A glutamate sits midway along one strand of the LtfC/p132/Gp6 beta-sandwich domain-containing protein from Nocardia, offering both its side chain and its backbone for hydrogen bonds. The nanobody variants compared here were modelled against the surface around it. All structures and outcomes were computed, not measured.

Target: MTIGHQPLVDALVLVTGQDFIHEIVMPPGETVPAGTTCALVIYDRAGDIAAEWPATVTSNAIGWDVDAAVADTINIPATYRIYVHYSDGADFCWYRGHVVRD

Starting nanobody: QVQLVESGGGLVQAGGSLRLSCAASGFTLSNYSMAWFRRAPGKEREFVAYIGYITGYKEYTDSVKGRFTISRDHAKNTVSLQMNSLRPEDTAVYYCAKITSGSYRSSDYWGQGTRVTVSA

This is the structural model for those sequences.
Amino acid sequence: MTIGHQPLVDALVLVTGQDFIHEIVMPPGETVPAGTTCALVIYDRAGDIAAEWPATVTSNAIGWDVDAAVADTINIPATYRIYVHYSDGADFCWYRGHVVRD
Amino acid sequence: QVQLVESGGGLVQAGGSLRLSCAASGFTLSNYSMAWFRRAPGKEREFVAYIGYITGYKEYTDSVKGRFTISRDHAKNTVSLQMNSLRPEDTAVYYCAKITSGSYRSSDYWGQGTRVTVSA
């Protein structure tokens, strides 16, 4: 039995020399509430914070456009979490997983 | 209404220090990533420093690492930039920004800027 709302587990793929461009699009009829913010946090092999990339948040999507020069600085092994912060103060971890370099 | 007001600029000799401050109103600064940018005469704005709101992670452009420190004060709703060991090439107008873009290159929310001049 699992207690609490678990984040989705998926790999975050970084390709050397490529910008990290990704978008989470809301299902039809669903919106991102006004005032919502989001960031992608990367942890290094020691569990220390290696990066925190803020997202662009619109009413229907959450997205990143991180330059390759920035994304290339991330050393593997690494893990990540995507945190969503609502204007009422609620925080959720929507995604987590390993960072892989292709 | 969102407003960002920078202060603390001035004239300083090379090797000196300045502390810039950015007062935020119309939003809770601690709920957003914040950054400092600068614009030297005749040049485009460039990234200087960043502070994340989730973890307090800090990032600096290479030319200021070890000399500049970004911080925030939740009680005062301000973000600051401590600038040590200043060099003439640090001369610029410094801007505080509320980061709302996944690229770090844009924001809808900029301050008016504060001028820093570093003399030889």

With each chain numbered sequentially, not by an antibody scheme, that glutamate is target Glu52. In the starting design, the binder's CDR2 loop gathered around it, CDR1 touched target Thr37 and His85, and CDR3 reached target Pro54, Thr56 and Asp65. Each trial mutated the best design so far, the incumbent.

## Trial 1: Ser101

The variant with tyrosine in place of binder Ser101 looked like a far worse binder than the incumbent in the prediction. This CDR3 serine had only grazed target Pro54, Ala55 and Thr56. A ring may have crowded the loop, but no reliable pose emerged to show it.

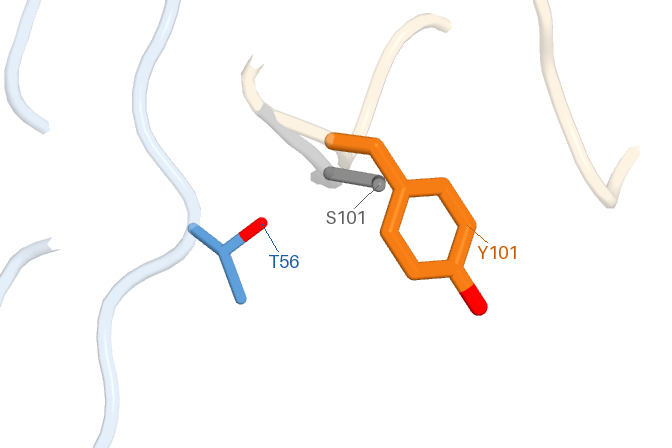
Tyrosine (orange) in place of binder Ser101 (gray), with target Thr56 (blue). Only one of the repeated predictions is pictured each time, with dashes for its possible hydrogen bonds; a bond that most other predictions lack is treated as absent in the text.

## Trial 2: Thr55 and Arg105

Valine in place of Thr55 and asparagine in place of Arg105, introduced together into the incumbent, sharply weakened predicted binding. The threonine had rested against target Val41 and Ile49 and hydrogen-bonded to Glu52, while the arginine brushed target Asp67. Valine has threonine's shape without its hydroxyl, a plausible cost, though the pose was uncertain and neither mutation was tested alone.

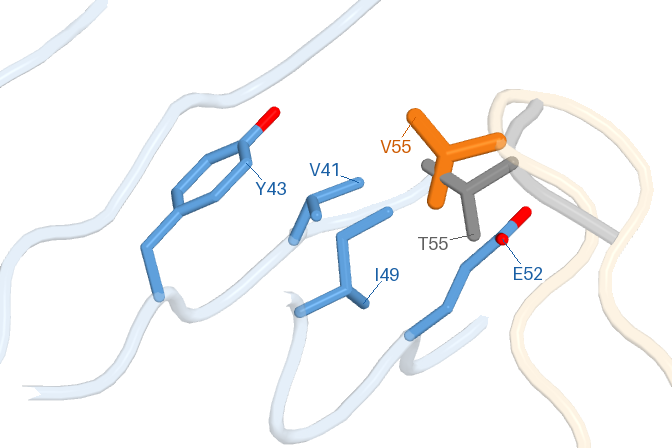
Valine in place of binder Thr55, with target Val41, Tyr43, Ile49 and Glu52.

## Trial 3: Arg105

With serine in place of binder Arg105, predicted binding went down, and the complex could not be modelled confidently. A positive charge near target Asp67 may have helped, but so faint a contact did not fully explain the loss.

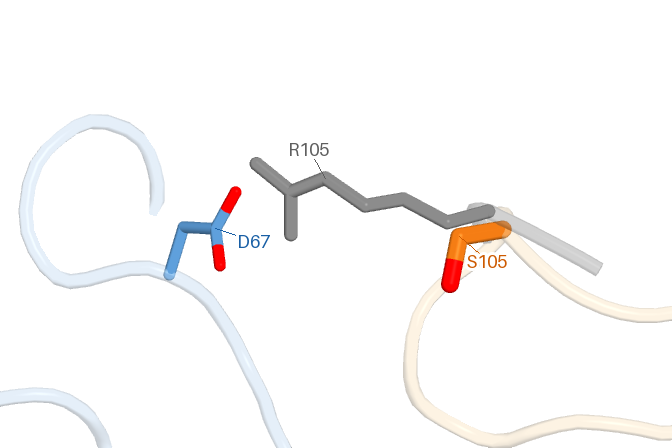
Serine in place of binder Arg105, with target Asp67.

## Trial 4: Tyr104

Methionine in place of binder Tyr104 held predicted binding about steady. The tyrosine had lain against target Trp53 and Pro54 and hydrogen-bonded to the Glu52 backbone. Methionine kept only Pro54 but added target Val70, suggesting that nonpolar packing could cover the loss. It was not carried forward.

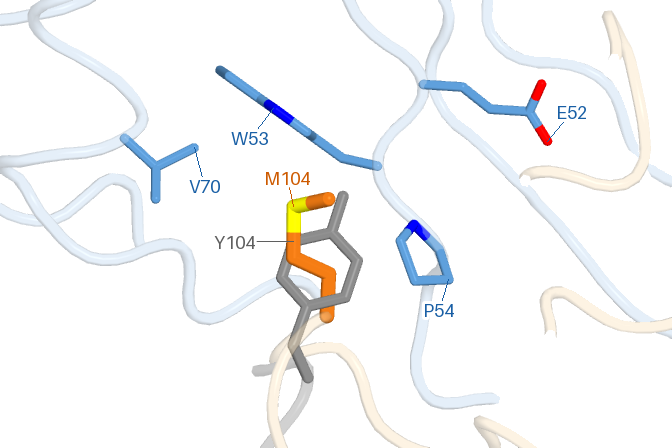
Methionine in place of binder Tyr104, with target Glu52, Trp53, Pro54 and Val70.

## Trial 5: Tyr104

The variant with lysine in place of binder Tyr104 was predicted to bind far worse than the incumbent, and its placement was unclear. Since the similarly flexible methionine was tolerated, the likely problem was a charge against target Trp53 and Pro54.

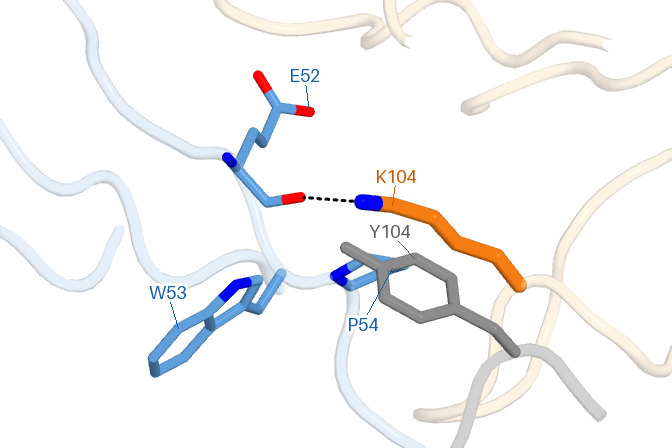
Lysine in place of binder Tyr104, with target Glu52, Trp53 and Pro54.

## Trial 6: Gly102

Tyrosine in place of the incumbent's Gly102 shifted predicted binding strongly for the worse. The glycine's backbone had hydrogen-bonded to target Thr56 and the backbone of Asp65. Tyrosine may have disturbed that close pairing without supplying an alternative, though its own contacts were unresolved.

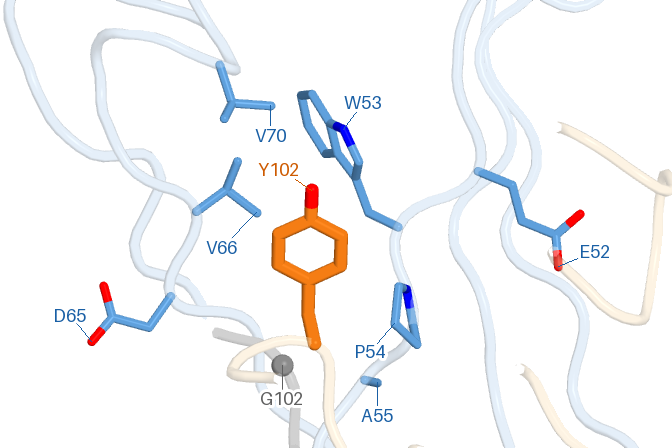
Tyrosine in place of binder Gly102, laid onto the earlier pose, with target Trp53, Pro54, Asp65 and their neighbours.

## Trial 7: Gly52

With glutamate in place of binder Gly52, predicted binding fell steeply, leaving no dependable pose. The glycine had sat just within reach of the target's Glu52, so the mutation probably brought both crowding and like-charge repulsion.

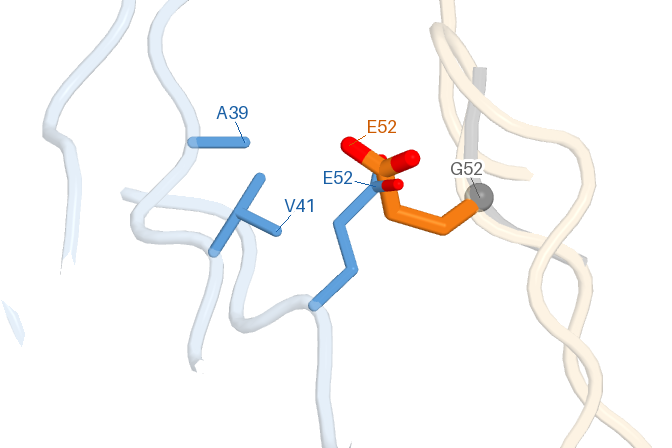
Glutamate in place of binder Gly52, laid onto the earlier pose, with target Ala39, Val41 and Glu52.

## Trial 8: Thr55

Phenylalanine in place of binder Thr55 made predicted binding deteriorate. The new contacts were uncertain, but a ring that might suit target Val41 and Ile49 could not replace threonine's side-chain hydrogen bond to Glu52.

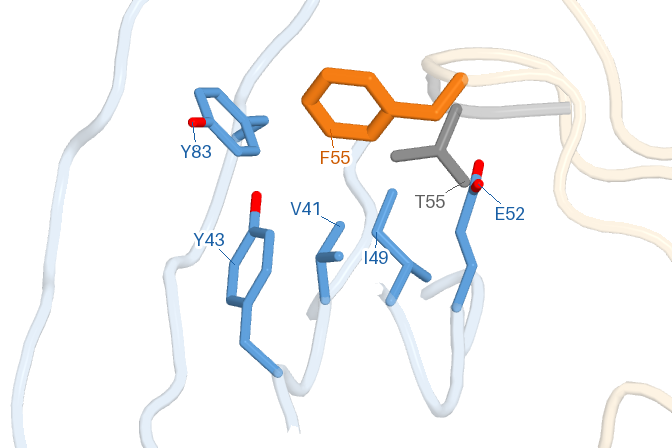
Phenylalanine in place of binder Thr55, with target Val41, Tyr43, Ile49, Glu52 and Tyr83.

## Trial 9: Thr55

The variant with methionine in place of binder Thr55 looked far worse than the incumbent in the modelling, with no trustworthy pose. Every replacement here lacked a hydroxyl, suggesting that threonine fitted because it could both pack compactly and hydrogen-bond to target Glu52.

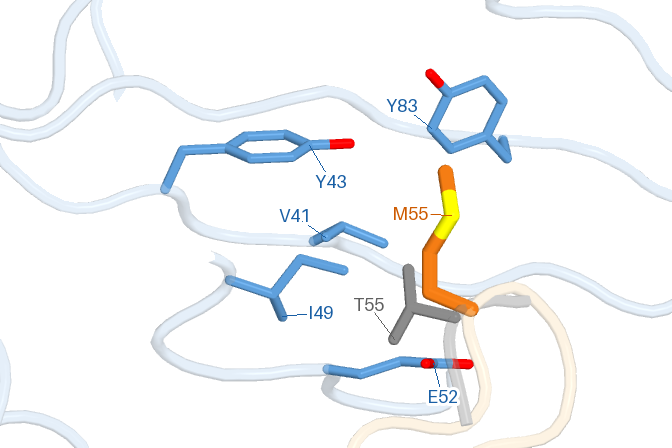
Methionine in place of binder Thr55, with target Val41, Tyr43, Ile49, Glu52 and Tyr83.

## Trial 10: Gly102

Arginine in place of the incumbent's Gly102 left predicted binding about where it was. It lay against target Trp53, Pro54, Val66 and Val70, pairing its backbone with those of Asp65 and Asp67. Binder Thr100 took over the bond to target Thr56, and binder Ser103 engaged Asp65.

Meanwhile, binder Asn31 and Tyr53 lost their packing against target His85, as did binder Ile54 against target Val41. CDR3 apparently found another arrangement whose gains and losses balanced. The mutation was not kept.

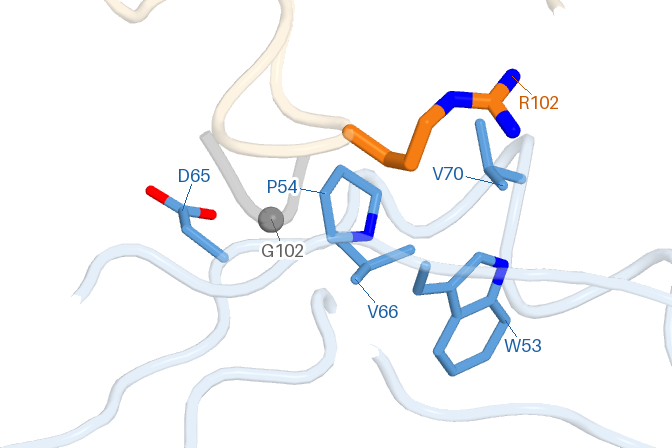
Arginine in place of binder Gly102, with the old binder laid onto the new pose beside target Trp53, Pro54, Asp65, Val66 and Val70.

## Trial 11: Ile54 and Thr100

With asparagine in place of Ile54 and glutamine in place of Thr100, the nanobody's predicted binding went down. The isoleucine had nestled against target Val41, Glu52 and Tyr83, whereas the threonine skimmed target Ala55 and Thr56. Lost nonpolar packing was a reasonable suspect, but the pose was doubtful and the two effects could not be separated.

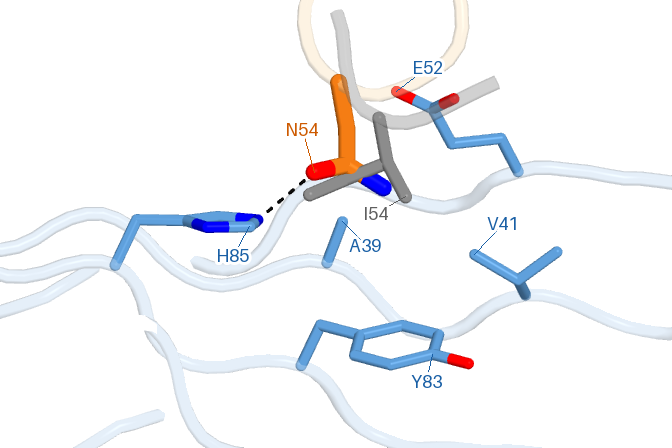
Asparagine in place of binder Ile54, with target Ala39, Val41, Glu52, Tyr83 and His85.

## Trial 12: Gly102

Asparagine in place of binder Gly102 made predicted binding deteriorate severely, and no convincing complex emerged. Size alone could not explain this, given arginine's result. Perhaps asparagine, like tyrosine, upset the backbone bonds to target Thr56 and Asp65 without arginine's compensating contacts.

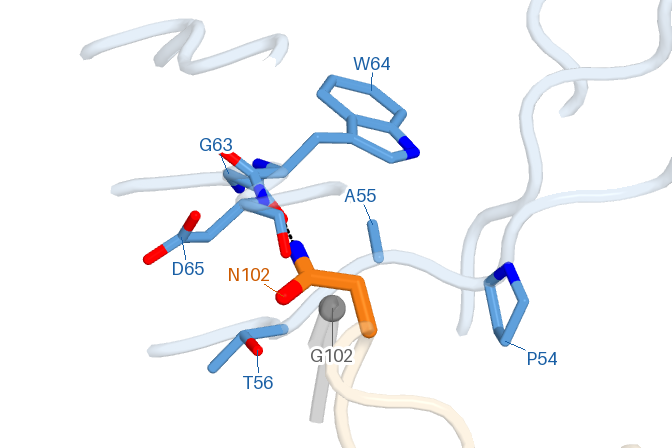
Asparagine in place of binder Gly102, with target Thr56, Asp65 and their neighbours.

## Trial 13: Asn31 and Ser103

The variant with arginine in place of binder Asn31 and asparagine in place of binder Ser103 was predicted to bind better than the incumbent. Position 31 traded packing against target His85 for a hydrogen bond to the target's Gly35 backbone. Position 103 went from grazing target Asp65 to resting against it, and binder Ile54 picked up target Ala39. Longer reach may have helped at either site, so neither mutation earned sole credit. Both were carried forward.

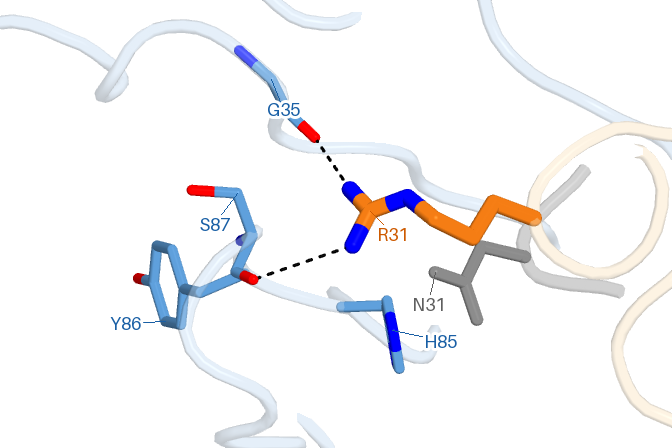
Arginine in place of binder Asn31, with target Gly35, His85, Tyr86 and Ser87.

## Trial 14: Leu29

Phenylalanine in place of the incumbent's Leu29 shifted predicted binding favorably. Neither residue made lasting contact with the target, but binder Tyr53 gained a hydrogen bond to target His85. The larger side chain may have acted indirectly, settling CDR1 and its neighbouring loop. This variant became the incumbent.

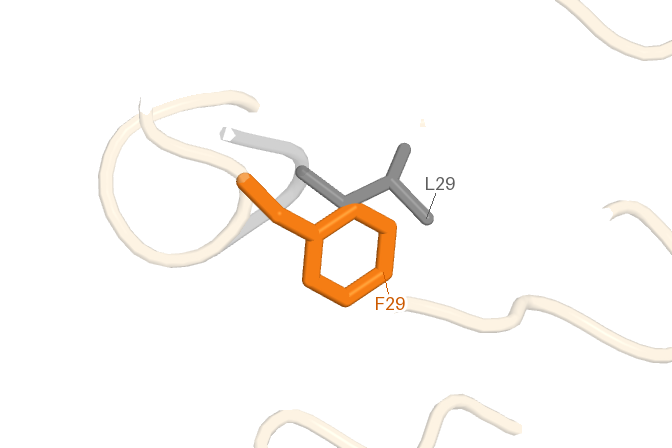
Phenylalanine in place of binder Leu29, with no target residue close enough to draw.

## Trial 15: Asn103

With arginine in place of binder Asn103, predicted binding went up. Arginine preserved the packing against target Asp65 and added a salt bridge to it. Pairing opposite charges was the likely benefit, and the mutation was kept.

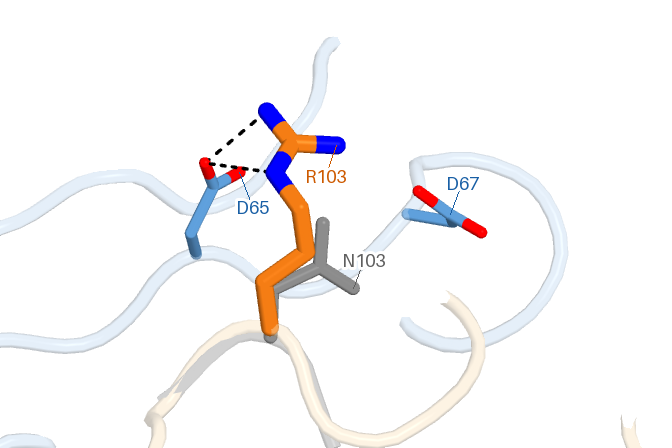
Arginine in place of binder Asn103, with target Asp65 and Asp67.

## Trial 16: Tyr53 and Arg103

Glycine in place of binder Tyr53, together with serine in place of binder Arg103, made predicted binding much worse. The tyrosine had packed against target Ala39 and His85 and hydrogen-bonded to Thr37, His85 and the Cys38 backbone. Glycine retained only the bond from its own backbone to target Glu52, while serine gave up the salt bridge to target Asp65. Neighbouring contacts also shifted. Either mutation could have driven the loss, and the incumbent stayed.

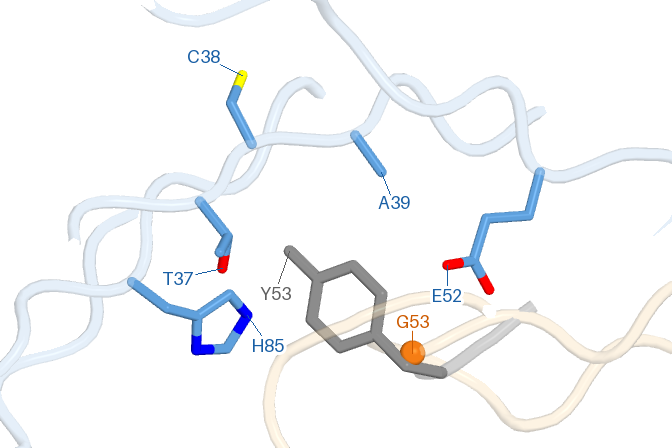
Glycine in place of binder Tyr53, with target Thr37, Cys38, Ala39, Glu52 and His85.

## What the predictions favor

The best design came from trial 15 and ranked far above the start in predicted binding. It carried phenylalanine in place of Leu29, arginine in place of Asn31 and arginine in place of Ser103.

Final nanobody: QVQLVESGGGLVQAGGSLRLSCAASGFTFSRYSMAWFRRAPGKEREFVAYIGYITGYKEYTDSVKGRFTISRDHAKNTVSLQMNSLRPEDTAVYYCAKITSGRYRSSDYWGQGTRVTVSA

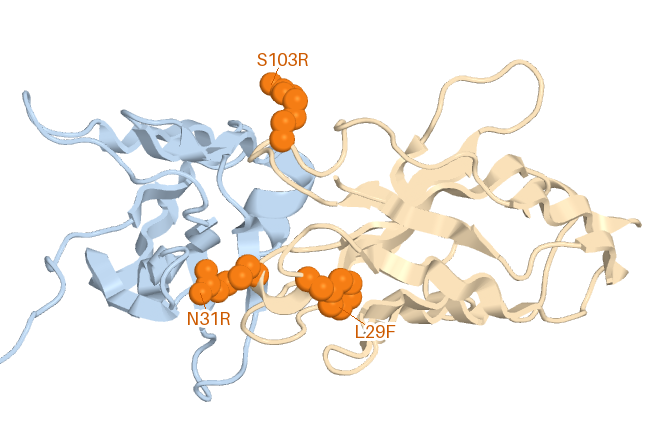
The final complex, with the target pale blue, the binder pale orange and side chains that differ from the start as orange spheres.

The predictions favor a CDR2 whose backbone hydrogen-bonds to target Glu52. Its side chains should offer a hydrogen-bonding aromatic at 53 for target Thr37 and His85, a nonpolar group at 54 for target Val41 and Tyr83, and a compact hydroxyl at 55. Binder Tyr50 and Tyr57 also lined this strand, though neither was varied.

In CDR3, they favor arginine at 103 facing target Asp65, an uncharged packing residue at 104 by target Pro54, and arginine retained at 105. In CDR1, phenylalanine at 29 appeared to help indirectly, while arginine at 31 was tested only in a pair. They argue against giving the binder an acid at 52, a large nonpolar residue at 55, tyrosine at 101 or lysine at 104. Position 102 is best left as glycine, which only arginine matched among the replacements tried.